# Side-chain swaps in a minibinder against a Sutterellaceae ferredoxin-type protein

Target, a 4Fe-4S ferredoxin-type domain-containing protein from Sutterellaceae: MKKLGFVFDARRCNGCRACVIACKEQQKTPDGVWLRQVKETPNQMMWLSVACNHCEKPACVPACPVKAYTQEPDGLVVQDHAKCIGCQACIAACPFKAPVFDPASKKVFKCDGCIKLLAAGKQPACVQACTQGALQFGPITELKKKYPEAVVAGFEWANKYFGYPANSQTEPHLVIVPLN

Starting binder, 64 residues: QPKEYYEFRRIVRIYNKELSKIVEKMEKAKTKKEYRKLRKEFIEAHKKQNKYHRENEYLLDIYQ

Predicted starting complex, target first:
Amino acid sequence: MKKLGFVFDARRCNGCRACVIACKEQQKTPDGVWLRQVKETPNQMMWLSVACNHCEKPACVPACPVKAYTQEPDGLVVQDHAKCIGCQACIAACPFKAPVFDPASKKVFKCDGCIKLLAAGKQPACVQACTQGALQFGPITELKKKYPEAVVAGFEWANKYFGYPANSQTEPHLVIVPLN
Amino acid sequence: QPKEYYEFRRIVRIYNKELSKIVEKMEKAKTKKEYRKLRKEFIEAHKKQNKYHRENEYLLDIYQ
């Protein structure tokens, strides 16, 4: 089965944060818990929309002492939330710090690729909300073929301007297309 | 990079400032009623930005 992933195309992003709102509303996370975030450079000219990268070698899976995370056959990393004990080991292990701790429930939340929407034949909420086409979702091998020069350069750009981790050993299922 | 592309990005930034403030307030909203009001404001501001972006997206194709 082909592994699923995302593109973030910085050339198209206008920073509107519709993806942030759509994710919050679709996933119905507790107050203060936001799974997708838009980062902005100090000069307010560039943006980066990021969430869990559903990595090929997800660090969160072996880190969880209650084995709450499963890497599905399609590559999405999904949490069984009922098992979560709130220890935050998954946050510490993730190079992107993508899982989010909620102090009110004392549990951790993370993007699941919008599995309910996918089961209904729909795209993830963040992709649907991105009217500019900056966020894309599909087989990661096809997305890398679509933007072959961006596979390395995008993470270098994100690291340089946002401090976003590059060269992560988890092998993120994300292609970043840099703003040149 | 041509001046038209930079002017396009500059105006996108102006719309982004408005949207960013609305989202920041939504993140701090304490009631569903407050959240829904801000959500409506977001929708209207986002429509304006989308219209502008669509009218000028041809500039992105030039600089791919």
């Amino acid at each position: 089965m082909k592994k699923l992933g995302f593109v973030f195309d910085a050339r198209r992003c206008n920073g509107c944060r519709a993806c942030v709102i759509a994710c919050k509303e679709q996933q119905k996370t507790p107050d203060g818990v936001w799974l997708r975030q838009v980062k902005e450079t100090p000069n307010q000219m560039m943006w980066l929309s990021v969430a869990c990268n559903h990595c090929e070698k997800p660090a969160c899976v072996p880190a969880c002492p209650v084995k709450a995370y499963t890497q599905e056959p399609d590559g999405l990393v999904v949490q069984d939330h009922a098992k979560c004990i709130g220890c935050q080991a998954c946050i510490a292990a993730c190079p992107f710090k993508a899982p989010v701790f909620d102090p009110a429930s004392k549990k951790v939340f993370k993007c699941d690729g919008c599995i309910k929407l996918l089961a209904a034949g729909k795209q993830p909420a963040c992709v649907q909300a991105c009217t500019q086409g900056a966020l894309q979702f599909g087989p990661i091998t096809e997305l890398k073929k679509k933007y072959p020069e961006a596979v390395v350069a995008g993470f270098e750009w994100a690291n340089k301007y946002f401090g976003y981790p590059a060269n992560s050993q988890t092998e993120p299922h994300l292609v970043i297309v840099p703003l040149n | 990079q041509p001046k038209e592309y930079y002017e396009f990005r500059r105006i996108v930034r102006i719309y982004n400032k408005e949207l960013s403030k609305i989202v920041e307030k939504m993140e701090k909203a304490k009631t569903k009623k407050e959240y829904r009001k801000l959500r409506k404001e977001f929708i209207e501001a986002h429509k304006k930005q989308n219209k502008y972006h669509r009218e000028n997206e041809y500039l992105l194709d030039i600089y791919q």

The binder lays two helices across a target loop running from Ala10 to Arg17. The site also includes the target's helical Ala18, Ile21 and Glu25, along with Trp34, Asn43 to Trp47, Thr131 and Gln132. All structures and binding outcomes here are computed predictions, not measurements.

Each trial alters the current lead, initially the starting binder, and is compared with it. Swaps are always in the binder, and target residues are identified as such.

## Trial 1: Asn16Ser

Asn16, in the first helix, hydrogen-bonds to the backbone of target Asn14 and Gly15 and rests against target Trp47. With serine here, predicted affinity increases, and the variant becomes the current lead.

Ser16 gives up the bond to target Asn14, keeps the one to Gly15 and adds bonds to Arg17 and Trp47. The shorter side chain probably fits this tight polar spot better.

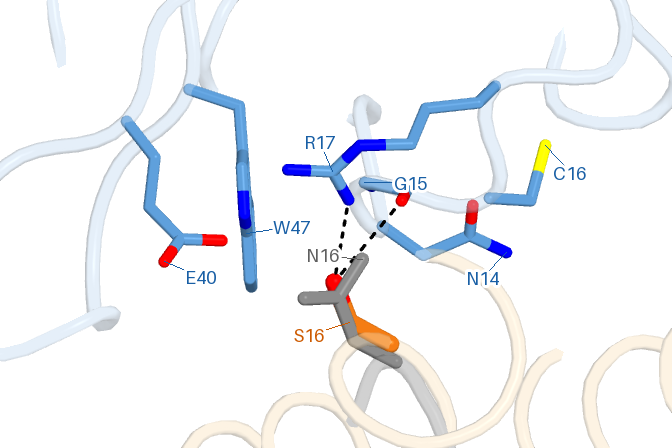
Asn16Ser near target Gly15, Arg17 and Trp47, with the old side chain gray, the new one orange and target residues blue. These views use one predicted model apiece and draw its polar contacts as dashes; the text goes by what most predictions agree on, which may be fewer bonds.

## Trial 2: Val12Ser + Phe42Tyr + Asn50Gln

Val12 touches target Asn14 and Trp47. In the second helix, Phe42 covers target Cys16, Ala18 and Ile21, while Asn50 hydrogen-bonds to target Thr131 and Gln132. Predicted affinity is essentially unchanged, so the current lead stays.

Tyr42 bonds to the backbone of target Cys16 and Ala18, but Ser12 and Gln50 only graze the target. Gains and losses may cancel.

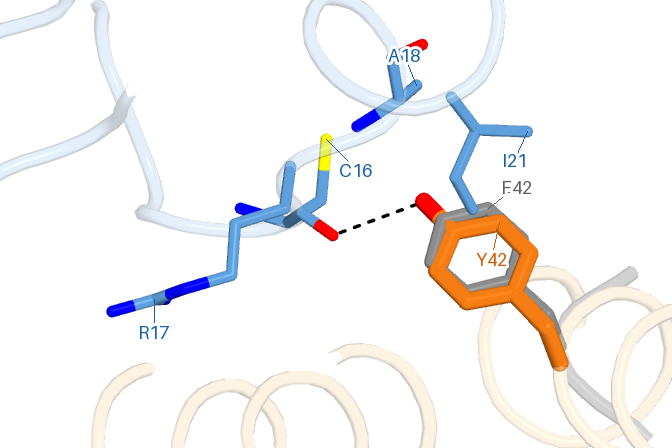
Phe42Tyr with target Cys16, Ala18 and Ile21.

## Trial 3: Asp61Asn

Asp61, late in the second helix, has no stable target contact in the current lead. The modelled interaction holds level, and the swap is not kept. Asn61 merely brushes target Arg12, suggesting that this charge contributes little here.

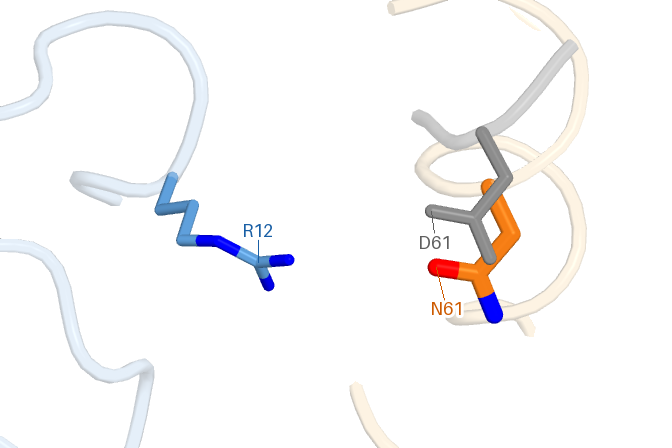
Asp61Asn with target Arg12.

## Trial 4: Lys17Tyr + Val23Pro + Gln49Glu

Lys17 grazes target Gln44, Val23 sits against target Arg17 and Ile21, and Gln49 hydrogen-bonds to target Asn14. The modelled interface deteriorates, and the swaps are dropped.

Tyr17 remains peripheral, Pro23 trades target Arg17 for Trp34, and Glu49 loses the hydrogen bonds. Proline can distort a helix and glutamate lacks glutamine's amide donor, so either could be responsible.

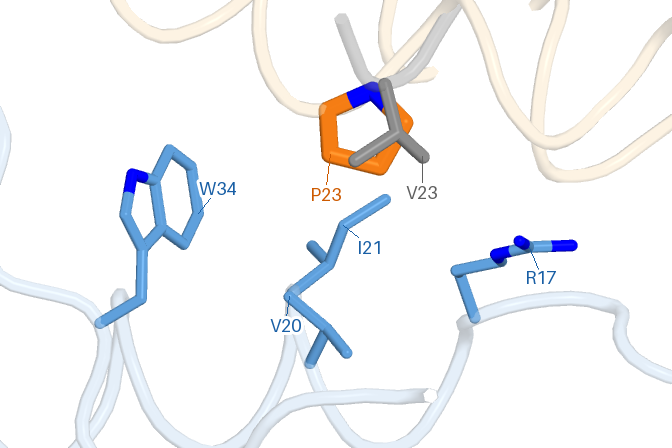
Val23Pro with target Arg17, Ile21 and Trp34.

## Trial 5: Leu60Glu

Leu60, in the second helix, makes only glancing contact with target Arg11. Predicted affinity stays about the same, leaving the current lead in place. Glu60 is just as loosely engaged and forms no salt bridge: an opposite charge nearby does not guarantee a pairing.

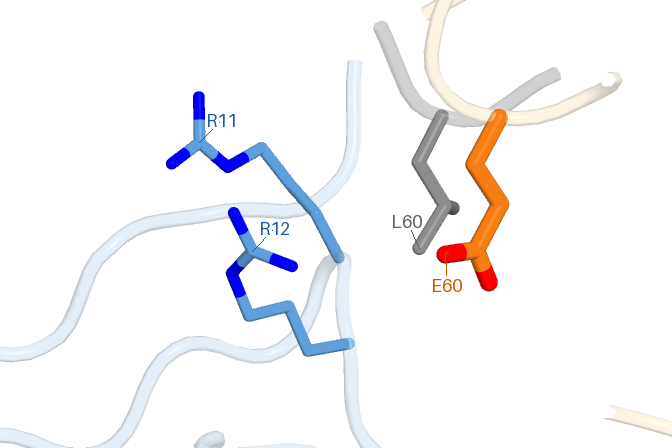
Leu60Glu with target Arg11 and Arg12.

## Trial 6: Val23Ile + Leu60Ala

Val23 lies against target Arg17 and Ile21, and Leu60 skims target Arg11. The modelled interaction gets weaker, and neither swap is kept.

Ile23 retains valine's partners, while Ala60 has none. Elsewhere, binder Tyr35 and Phe42 lose packing against target Glu25 and Cys16, respectively. Extra bulk at position 23 might shift the helices, but the contacts do not settle the cause.

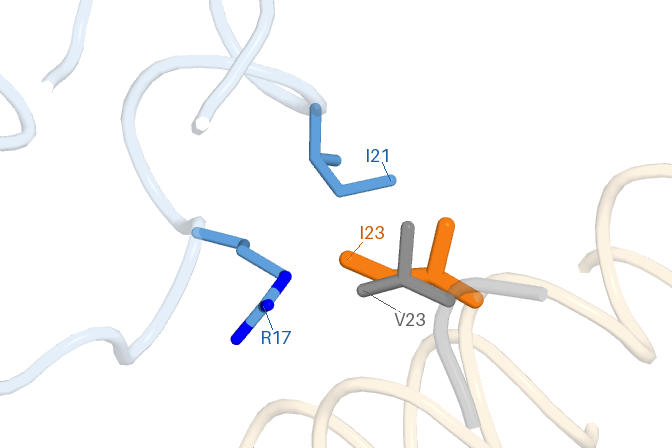
Val23Ile with target Arg17 and Ile21.

## Trial 7: Arg9Trp + Leu19Val + Gln64Trp

In the first helix, Arg9 lies along target Met45 and bonds to its backbone, while Leu19 touches target Cys16. The terminal Gln64 meets target Arg11. Predicted affinity decreases sharply, and the set is discarded.

Trp9 contacts target Trp47 instead of Met45, whereas Val19 and Trp64 keep the old partners. Losing the arginine's anchorage is a plausible cause, though no swap is tested alone.

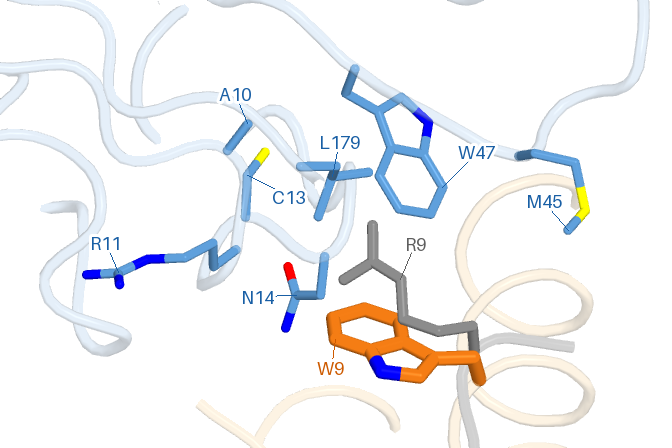
Arg9Trp with target Asn14, Met45 and Trp47.

## Trial 8: Arg13Glu + Ser16Asp

Arg13 bonds to the backbone of target Asn43 and lies against Gln44 and Met45. Ser16 bonds to target Gly15, Arg17 and Trp47. The modelled interface deteriorates severely, so the current lead stands.

Glu13 has no lasting contact, and Asp16 only brushes target Asn14 and Cys16. Carboxylates cannot donate hydrogen bonds and are costly to bury, which may explain why both sets of bonds vanish.

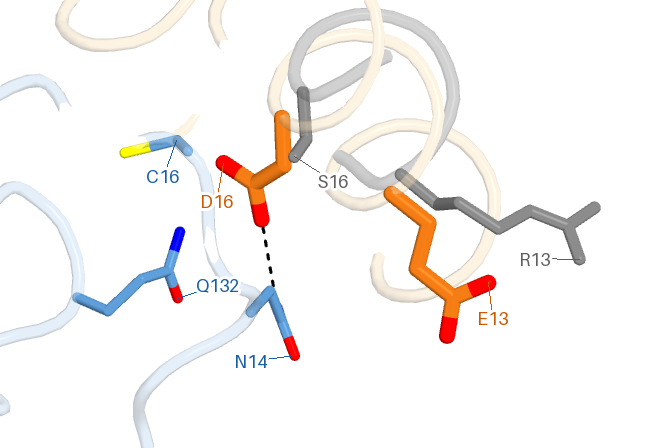
Arg13Glu + Ser16Asp with target Asn14, Cys16 and Gln132, the old binder overlaid on the new pose.

## Trial 9: Tyr35Phe + Asp61Gly + Gln64Glu

Tyr35, in the second helix, presses against target Glu25 and hydrogen-bonds to it. Asp61 has no firm partner, and Gln64 touches target Arg11. Predicted affinity hardly moves, and the swaps are set aside.

Phe35 preserves the packing without the bond, Gly61 stays unengaged, and Glu64 forms a salt bridge with target Arg12. The tyrosine hydroxyl may be dispensable, or the new bridge may offset its loss.

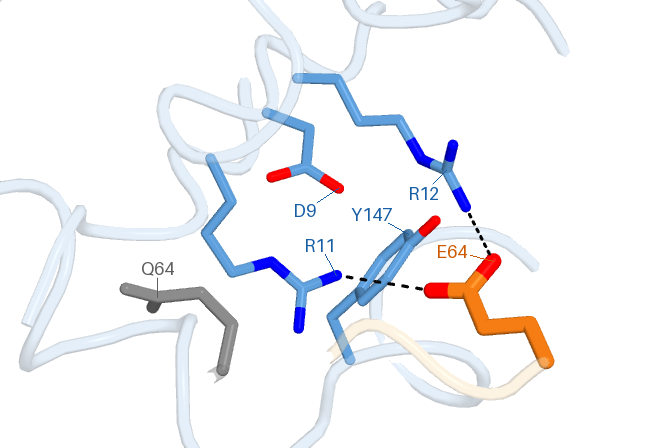
Gln64Glu with target Arg11 and Arg12, the old binder overlaid on the new pose.

## Trial 10: Asn50Ile

Asn50 hydrogen-bonds to target Thr131 and Gln132. With isoleucine, the modelled interaction is comparable, and the current lead remains. Ile50 rests against target Thr131, so packing can apparently substitute for these bonds.

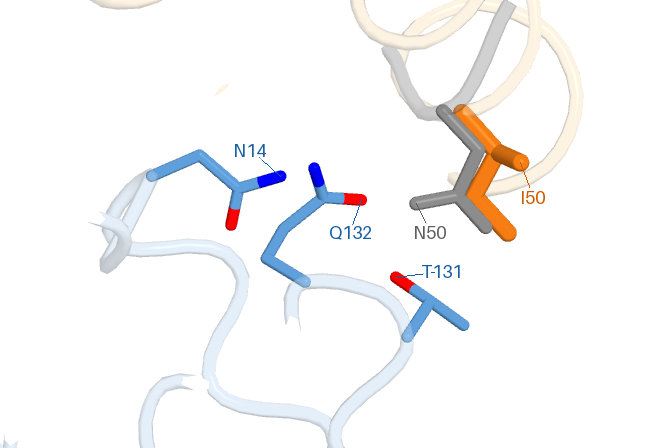
Asn50Ile with target Thr131 and Gln132.

## Trial 11: Tyr35Met

Tyr35 offers both its ring and its hydroxyl to target Glu25. Predicted affinity decreases, and the swap is dropped.

Met35 finds no stable contact, and binder Arg39 loses its packing against target Ile21. Since phenylalanine was tolerated in trial 9, a rigid aromatic ring seems to be the useful feature.

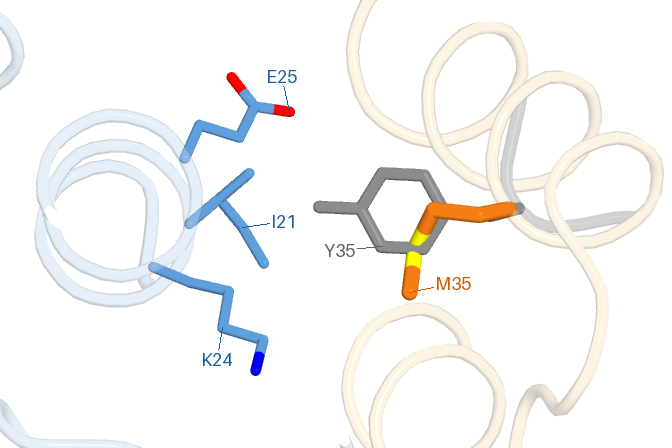
Tyr35Met with target Ile21, Lys24 and Glu25.

## Trial 12: Arg39Asn

Arg39, a helical turn from Tyr35, stretches across target Ile21 and forms a salt bridge with Glu25. The modelled interaction gets weaker, so arginine stays. Asn39 scarcely reaches either partner, probably lacking both the length and the charge this spot favors.

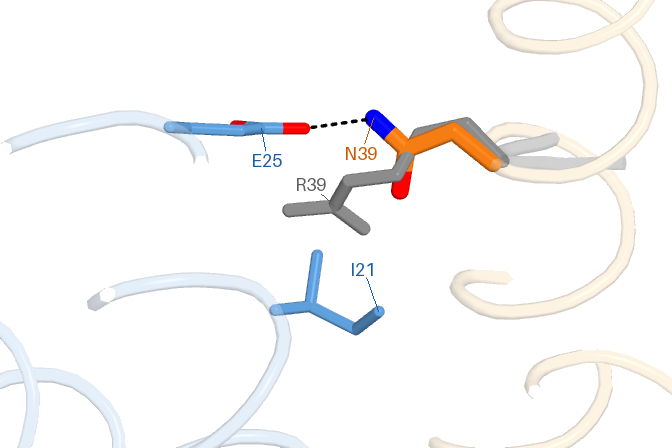
Arg39Asn with target Ile21 and Glu25.

## Trial 13: Val23Asp + Glu27Leu

Val23 contacts target Arg17 and Ile21, while Glu27, a turn further on, leans on target Trp34. Predicted affinity decreases steeply, and both swaps are discarded.

The binder can no longer be placed reliably, so its new contacts are unknown. Putting a charge against the hydrophobic target Ile21 is a likely problem, although Leu27 may contribute.

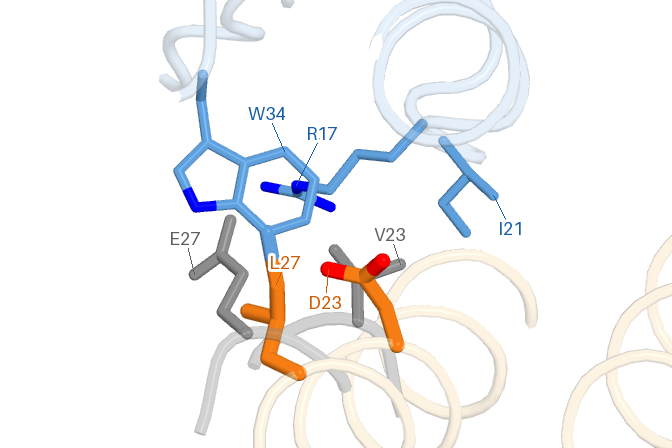
Val23Asp + Glu27Leu with target Arg17, Ile21 and Trp34.

## Trial 14: Val12Asn + Phe42Tyr

Val12 touches target Asn14 and Trp47, and Phe42 covers target Cys16, Ala18 and Ile21. The modelled interface improves, making this the current lead.

Asn12 stays against target Asn14. Tyr42 keeps target Ile21 and again bonds to the backbone of Cys16 and Ala18. Its hydroxyl plausibly helps, but the same tyrosine brought no net gain in trial 2, so the accompanying swaps seem to matter.

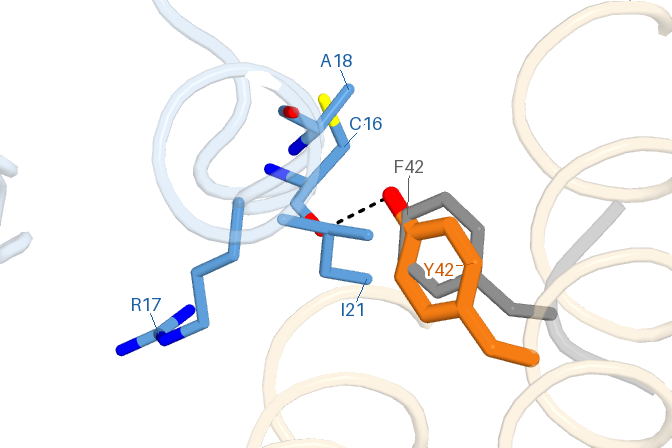
Phe42Tyr with target Cys16, Arg17, Ala18 and Ile21.

## Trial 15: Glu27Lys + Asn50Glu + Leu60Ile

In the current lead, Glu27 touches target Trp34, Asn50 bonds to target Gln132, and Leu60 rests on target Arg12. The modelled interaction gets stronger, and all three swaps are kept.

Lys27 stays on target Trp34, Glu50 bonds to target Thr131, and Ile60 spans target Arg11 and Arg12. Binder Glu57 also gains a salt bridge with target Arg12. Lysine's positive charge may suit the aromatic ring, but no single swap can be credited.

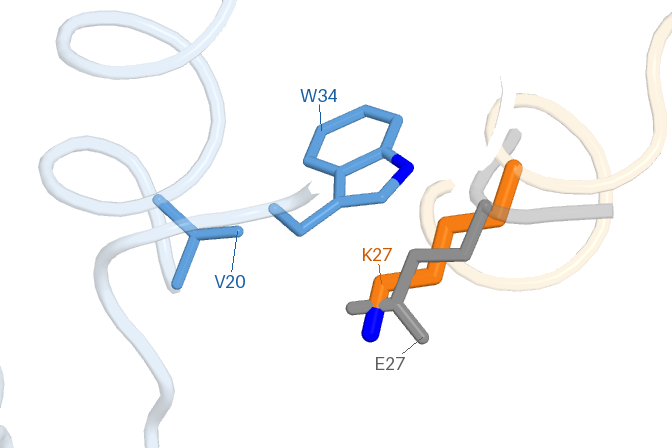
Glu27Lys with target Val20 and Trp34.

## The resulting design

The best design carries Val12Asn + Asn16Ser + Glu27Lys + Phe42Tyr + Asn50Glu + Leu60Ile. Its interface is modelled with confidence, and its predicted affinity is far above the starting binder's.

Final binder: QPKEYYEFRRINRIYSKELSKIVEKMKKAKTKKEYRKLRKEYIEAHKKQEKYHRENEYLIDIYQ

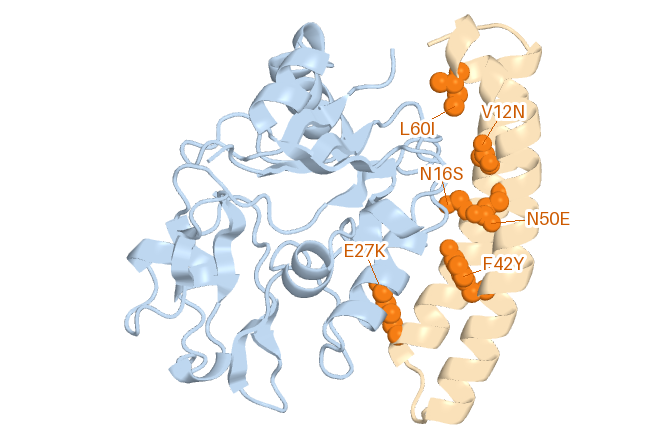
The final complex, with the target pale blue, the binder pale orange and changed side chains as orange spheres.

## What this target wants from a binder

The predictions favor hydrogen bonds to the target's backbone around Gly15 to Ala18, supplied by a small serine at binder position 16 and, less certainly, tyrosine at 42. Against target Ile21 and Glu25, they favor an aromatic ring at 35 and a long, positive side chain at 39.

Evidence from combined swaps supports keeping arginines at 9 and 13 near target Met45, a compact valine at 23, and glutamine at 49 facing target Asn14. Asn12, Lys27, Glu50 and Ile60 suit the final model, though their individual contributions are unknown. Positions 50, 60 and 61 tolerate some variety.

The models argue against methionine at 35 and asparagine at 39. They also suggest avoiding acids at 13, 16, 23 and 49, proline or extra bulk at 23, and tryptophan at 9, although each of these was tried only alongside other swaps.